User: A phenylalanine near the end of the target chain marks this site on a Ras-related GTP-binding protein. What suits a minibinder here?

Target: LGFTNSLNGEVKPRILLMGLRRSGKSSIQKVVFHKMSPNETLFLESTNKICREDVSNSSFVSFQIWDFPGQIDFFDPSFDYEMIFRGTGALIFVIDSQDDYVEALNRLHLTVTRAYAVNPDINFEVFIHKVDGLSDDQKIDKQRDIHKRANDDQVDAGLERIHLSFYLTSIYDHSIFEAFSKVVQKLIPQLPTLENLLNIFIS

Starting binder: SEAIKREANRQIAAFLEEVLEESLRSESMAEIRFYIFMMNLLLPKMRSRKGLSREVRSVVRQLERFFRQFE

Modelled complex:
Amino acid sequence: LGFTNSLNGEVKPRILLMGLRRSGKSSIQKVVFHKMSPNETLFLESTNKICREDVSNSSFVSFQIWDFPGQIDFFDPSFDYEMIFRGTGALIFVIDSQDDYVEALNRLHLTVTRAYAVNPDINFEVFIHKVDGLSDDQKIDKQRDIHKRANDDQVDAGLERIHLSFYLTSIYDHSIFEAFSKVVQKLIPQLPTLENLLNIFIS
Amino acid sequence: SEAIKREANRQIAAFLEEVLEESLRSESMAEIRFYIFMMNLLLPKMRSRKGLSREVRSVVRQLERFFRQFE
Repeated sequence: LGFTNSLNGEVKPRILLMGLRRSGKSSIQKVVFHKMSPNETLFLESTNKICREDVSNSSFVSFQIWDFPGQIDFFDPSFDYEMIFRGTGALIFVIDSQDDYVEALNRLHLTVTRAYAVNPDINFEVFIHKVDGLSDDQKIDKQRDIHKRANDDQVDAGLERIHLSFYLTSIYDHSIFEAFSKVVQKLIPQLPTLENLLNIFIS
Repeated sequence: SEAIKREANRQIAAFLEEVLEESLRSESMAEIRFYIFMMNLLLPKMRSRKGLSREVRSVVRQLERFFRQFE
């Protein structure tokens, strides 16, 4: 009942795109909306305005992507975060894997904790980003370290029940598309069904 | 079985036709870009599969032609 606002008729699930400044969040927007977005959509201004992309009344695709500046105060009254999180299906948090990510992990924990308190049905998706310069061993090590430190924060807060999904991403290969596809598939039940139907026809 | 494949073809065609219809009437480039993103993973698979109906193949070609405009 409390989480049904996104499912009550005309409200679309949101995909929130969050992360610290310089995390590479804008490069992800360029991959997804590069040639199509700057001419027709509002993007984040220097004044903390949320940039959003809206898909309306689609039979199969009903979501918004909301891009948040990394310095937004969750208690700023100009942003109704309770309403935003109630309508959120997925929260993508972008972490720069090549940076010192201590602050990013602290922000991830704060964000997940507050969003979960409003809406426990949010799919939390962590993009371990900019892995294009890492060796395979470094990618494994970074994923394990980030996963462990994020989970340790949850254990310390008594929030072990919150599930986080982790993805290694780069804009220089297909990994960002694969990660987005998995995020979107969880929100659009017809898409996994279509893939299952296609598997009937093996070439 | 053939009955299963017939029904799968019908459902696949219905899904693709709806995506095409929504893409054609969309006024949002962000919406169209999302459809391109979703379909880039699926359309090549559809082209490689044997046994897909002529209707499915026709809609796949129409979607590919439409999306090429946004390259």

Model: That is the target's Phe201, which meets the binder's first helix. All structures and outcomes here are computed predictions, with nothing measured in a lab. Each trial is compared with the baseline, the best design so far.

User: What do M39F, L41D and F66L do?

Model: The modelled interface improves, making this the baseline. Binder Phe39 reaches target Leu191 and Leu194, where methionine made no lasting contact, plausibly burying more hydrophobic surface. Binder position 41 leaves target Ser181 and grazes Lys182; position 66 stays outside the interface.

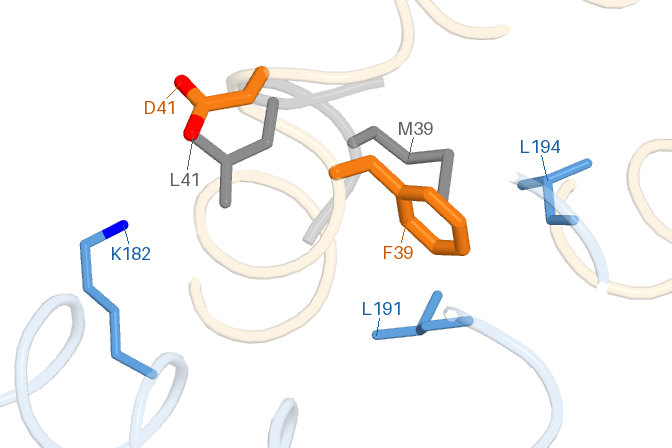
L41D and M39F, old side chains gray and new orange, with target Lys182, Leu191 and Leu194 in blue. Throughout, dashed lines are the polar contacts of just the one model drawn; the text follows the consensus of the predictions, so the two can differ.

User: And N9M, E18F, M38Q and K50L?

Model: They score far below the baseline. Binder Met38 had rested against target Phe60, Ile188 and Leu191. Polar glutamine may suit that greasy patch poorly, but the variant cannot be placed reliably.

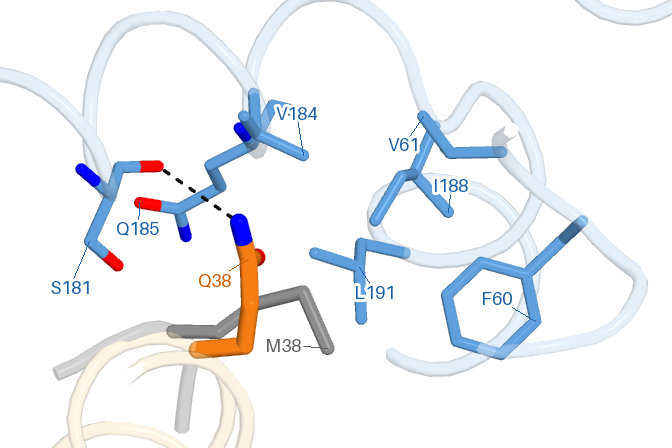
M38Q with target Phe60, Ile188 and Leu191.

User: What about V19L, R33I and G51I?

Model: This trial underperforms in silico. The new isoleucines press more closely against target Phe177 and Phe201, but binder Gln11 loses its hydrogen bond to target Phe3. The contacts offer no clear explanation.

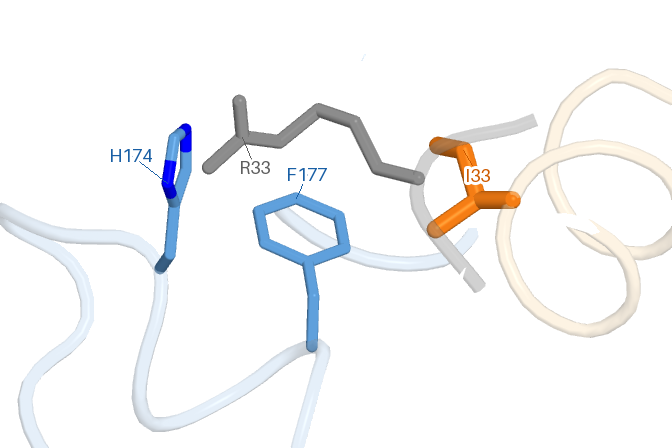
R33I with target His174 and Phe177.

User: A8Y, E18A and F37W?

Model: The modelled interface deteriorates sharply, leaving no trustworthy arrangement. Binder Ala8 and Phe37 had touched target Phe201 and Phe177 respectively, and larger rings may not fit there.

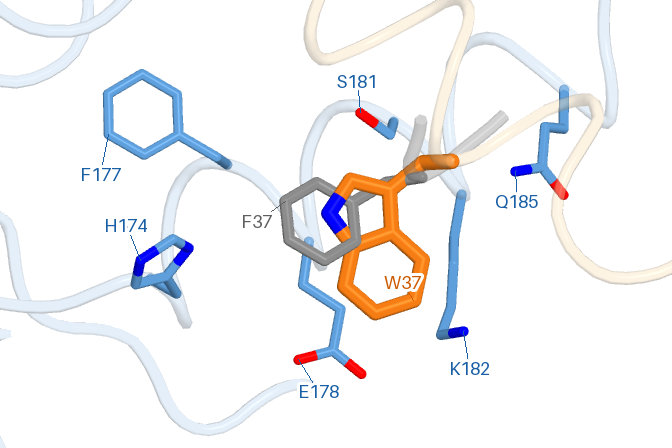
F37W with target Phe177, Ser181 and Gln185.

User: How do E18V, R33F and P44E fare?

Model: They score about level with the baseline, which stays. Binder position 18 trades a hydrogen bond to target Ser59 for contact with Phe60. Binder Phe33 meets target His174 and Phe177, while position 44 remains unengaged. Gains and losses may cancel.

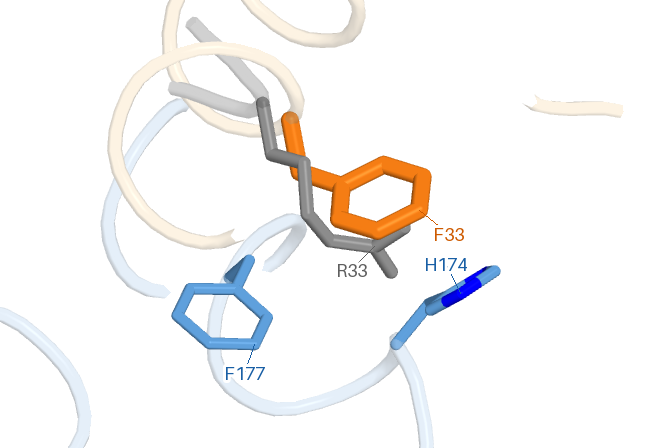
R33F with target His174 and Phe177.

User: K5N, E18F and R49E?

Model: These score below the baseline. Binder positions 18 and 49 still touch the target but lose hydrogen bonds to its Ser59 and Leu198 backbone, a possible cost. Unlike arginine, glutamate cannot donate to a backbone carbonyl.

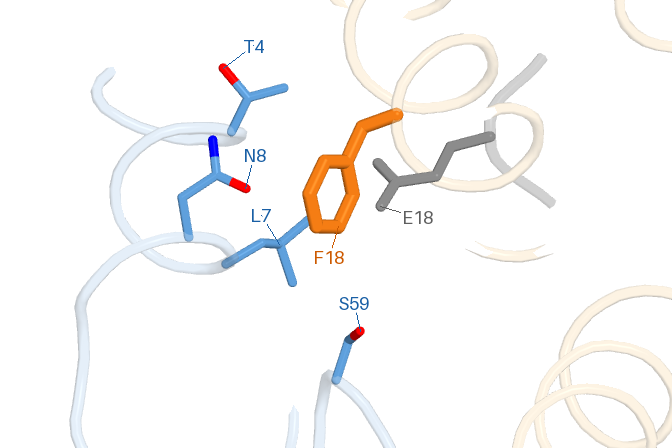
E18F with target Leu7 and Ser59.

User: What happens with E22D, F34Y and Y35P?

Model: The design underperforms in silico. Binder Tyr34 keeps the old ring's neighbours, and Asp22 bonds to target Ser58 instead of Ser59. Binder Pro35 loses target Phe60 and, lacking a backbone amide hydrogen, may disturb the second helix.

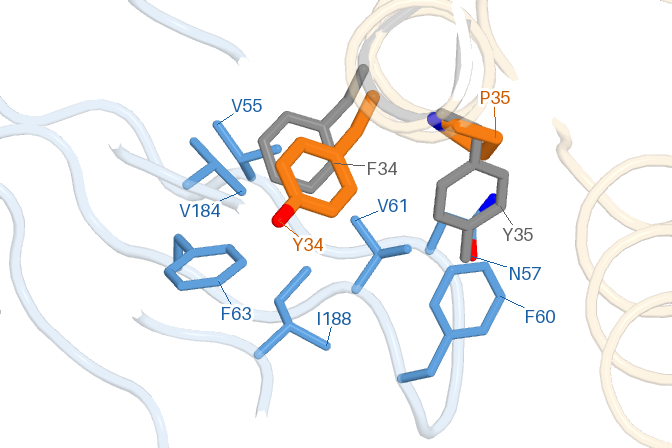
F34Y and Y35P with target Phe60, Val61 and Phe63.

User: E22D, M38K, K50P and E64R?

Model: The modelled interface deteriorates. Binder Lys38 forms a salt bridge with target Glu195 but gives up Phe60 and Ile188. The charge pair may not repay that lost packing, though the substitution is not isolated.

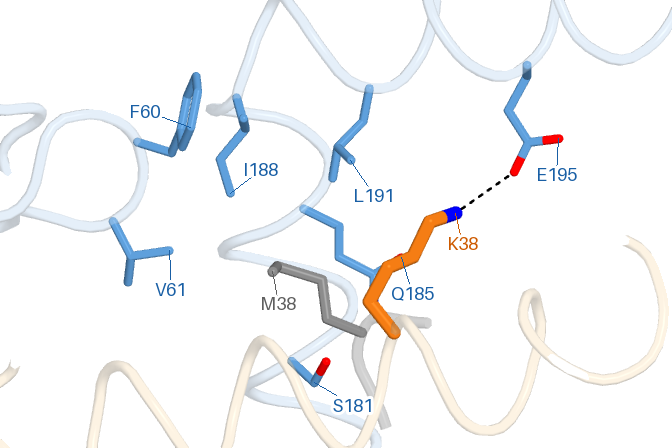
M38K with target Ile188, Leu191 and Glu195.

User: And Q11L, F37Y and M38S?

Model: This combination scores below the baseline. Binder Tyr37 gains hydrogen bonds, but Leu11 loses the one to target Phe3. Binder Ser38 only brushes target Ile188 and Leu191, again suggesting that this patch prefers a long nonpolar side chain.

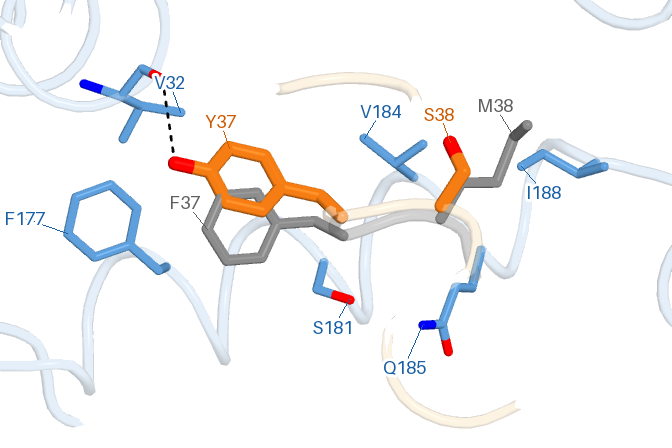
F37Y and M38S with target Val32, Ser181 and Ile188.

User: What about F15L, E22R and F37I?

Model: They far outperform the baseline in silico and are carried forward. Binder Ile37 settles against target Val32, Phe33, Ser181 and Val184, whereas phenylalanine lay on Phe177. Binder Ala30 and Arg33 gain hydrogen bonds to the target backbone. Since positions 15 and 22 lose contacts, better seating of the second helix by compact isoleucine is a plausible, unproven cause.

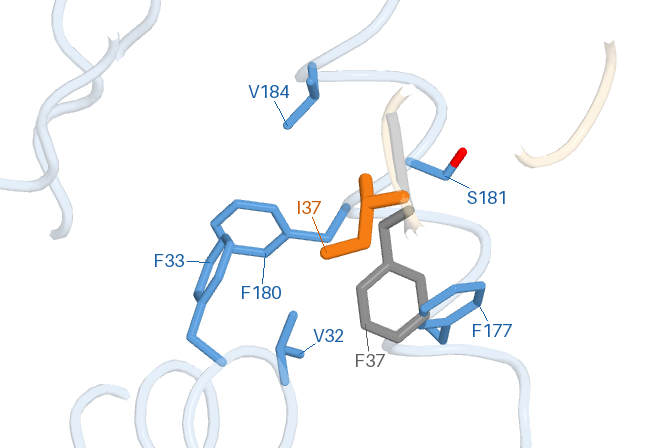
F37I with target Val32, Phe33, Ser181 and Val184.

User: A30L, D41Y, L42W and R49L?

Model: The modelled interface deteriorates greatly. Binder Asp41 no longer faces the like charge of target Glu178, but positions 30 and 49 lose hydrogen bonds to target Phe33 and Leu198. Bulky binder Trp42 also misses target Leu191, perhaps reflecting a poorer fit.

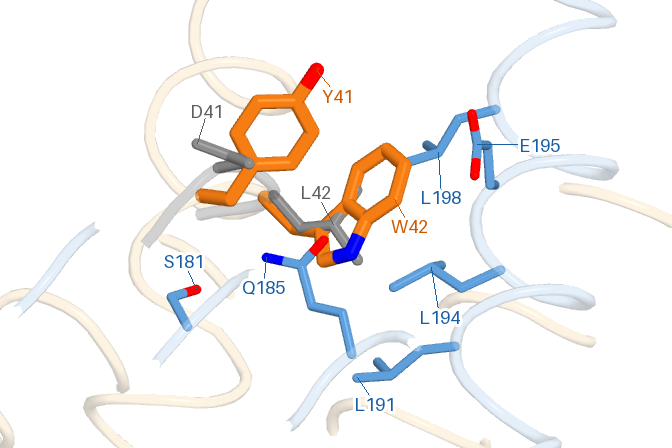
L42W and D41Y with target Gln185, Leu194 and Glu195.

User: How about A14E, L15F, R22E and E31Q?

Model: This scores above the baseline and replaces it. Restored binder Phe15 spans target Phe3, Phe60, Gln190 and Leu194, where leucine reached only Phe60. Restored binder Glu22 accepts hydrogen bonds from target Ser58 and Ser59. Binder Gln31 adds bonds to target Val55, Ser56 and Asn57. Any of these may contribute; position 14 has no stable target contact.

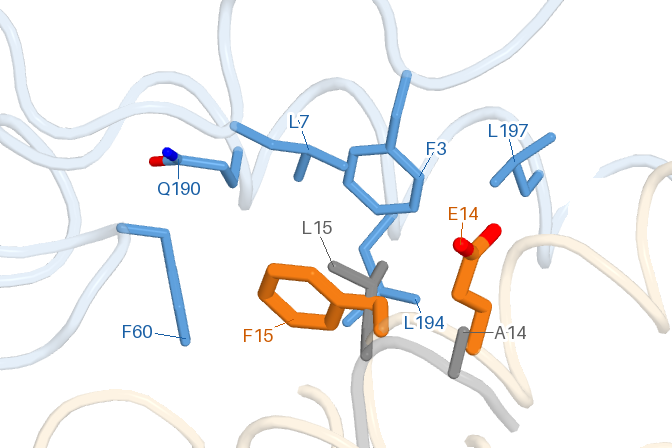
L15F and A14E with target Phe3, Phe60 and Leu194.

User: Q11R, E17R and F39R?

Model: They underperform heavily in silico, and the binder shifts. Its Arg39 abandons target Leu191 and Leu194, probably poor partners for a charge. Binder Arg11 meets target Leu197, losing glutamine's bonds to the Leu1 and Phe3 backbone.

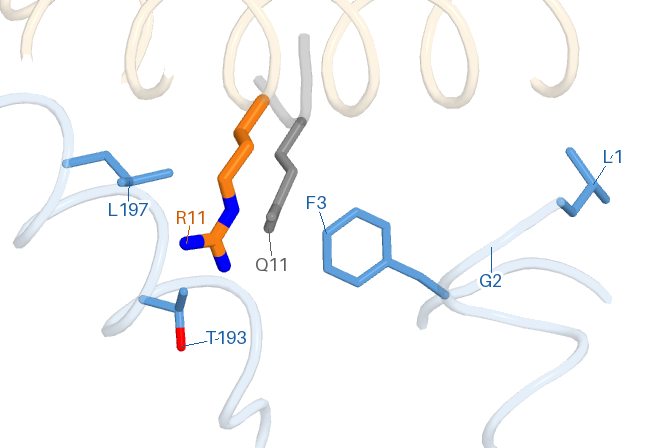
Q11R with target Leu1, Phe3 and Leu197.

User: What do N9E, F34Y, I37M and N40S do?

Model: The result scores far below the baseline. Binder Tyr34 bonds to target Val61 but loses Phe33, binder Met37 leaves target Val184, and binder Ser40 bonds to target Gln185 instead of Glu178. The ring's added hydroxyl and the longer methionine may unseat the helix.

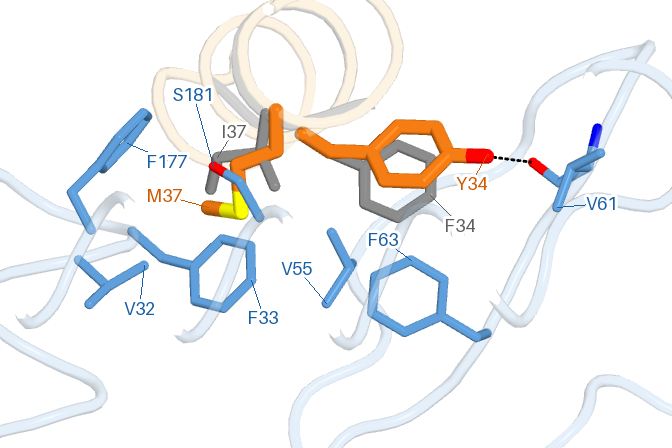
F34Y and I37M with target Phe33, Val61 and Phe177.

User: Q11R, R33W and F39R?

Model: The modelled interface deteriorates markedly as the binder moves. Its Trp33 reaches target Val55, Phe63 and Val184, sacrificing arginine's bonds to the Val31 and Val32 backbone. Both new arginines again lose their predecessors' contacts, so blame cannot be apportioned.

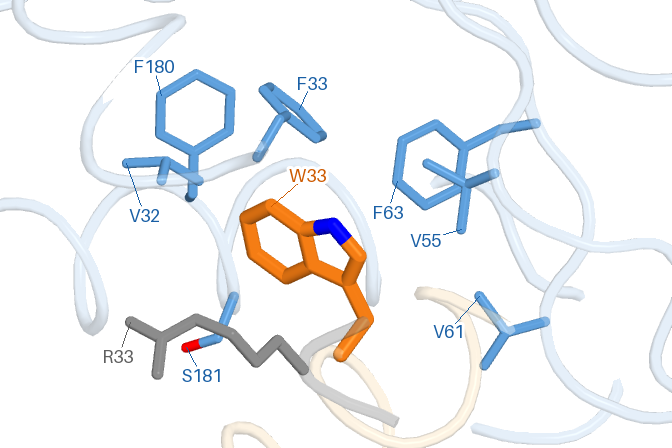
R33W with target Phe33, Val55 and Phe63.

User: And E18A, R33W and F39R?

Model: These also score far below the baseline, with another shift. Binder Ala18 loses target Ser59, and binder Trp33 lies against target Phe180 and Val184. Disengaged binder Arg39 is common to all three shifted designs, making it the leading suspect.

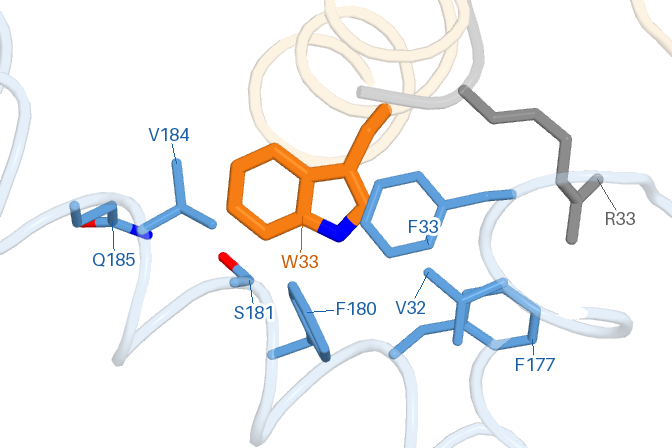
R33W with target Phe180 and Val184.

User: Q11M, F34Y and R49M?

Model: This trial underperforms by a wide margin in silico. Binder Tyr34 retains only target Val184, and neither methionine reproduces the earlier hydrogen bonds to the target backbone. Both kinds of loss probably matter.

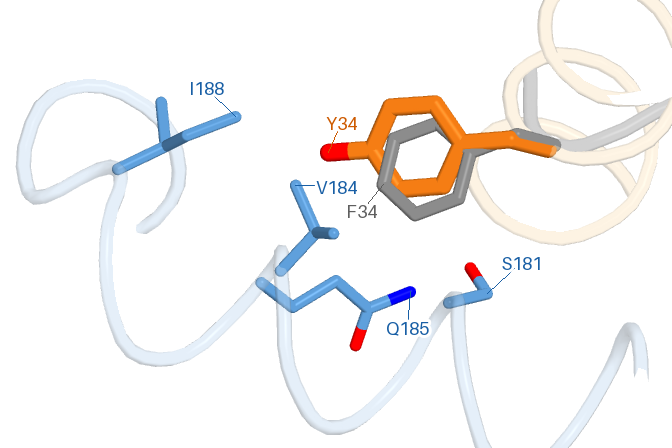
F34Y with target Val184 and Ile188.

User: What about A8E, F34S, I37L and K50Y?

Model: They score far below the baseline, with no dependable placement. Binder Phe34 had nestled among target Phe33, Val61, Phe63 and Val184. Serine presumably cannot fill that space, though the other substitutions could contribute.

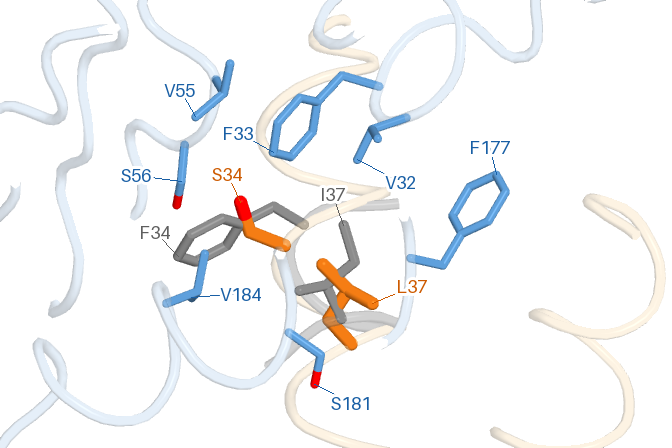
I37L and F34S with target Val32, Phe33 and Val184.

User: Which design is best overall?

Model: The one carrying A14E, E31Q, F37I, M39F, L41D and F66L. It scores far above the start, with a confidently predicted interface.

Final binder: SEAIKREANRQIAEFLEEVLEESLRSESMAQIRFYIIMFNDLLPKMRSRKGLSREVRSVVRQLERLFRQFE

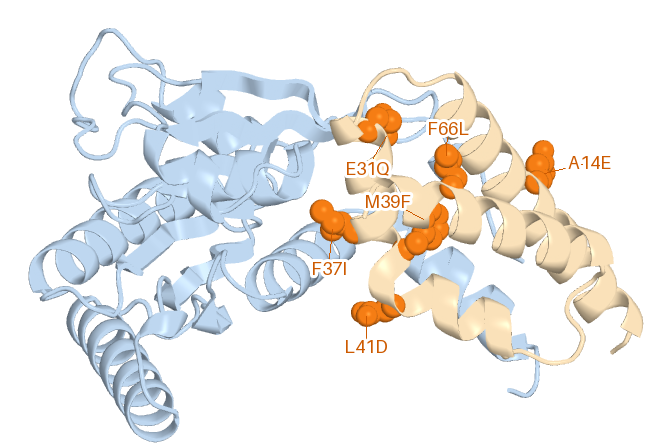
The final complex, target pale blue and binder pale orange, with side chains that differ from the start as orange spheres.

User: So what does this target want?

Model: The predictions favor a hydrophobic centre edged with hydrogen bonds, although grouped substitutions make each preference an inference. On the binder's second helix, that means phenylalanine at 34 against target Val61 and Phe63, isoleucine at 37 against target Val32 and Phe33, and methionine at 38 with phenylalanine at 39 over target Ile188, Leu191 and Leu194. Binder Phe15 extends this cover, though leucine is tolerated.

Around the edge, they favor binder Glu22 and Gln31 along target Val55 to Ser59, with binder Gln11, Arg33 and Arg49 bonding to the target backbone. They disfavor designs with polar or charged side chains at 38, arginine at 39, tyrosine or serine at 34, proline at 35, or large rings at 37.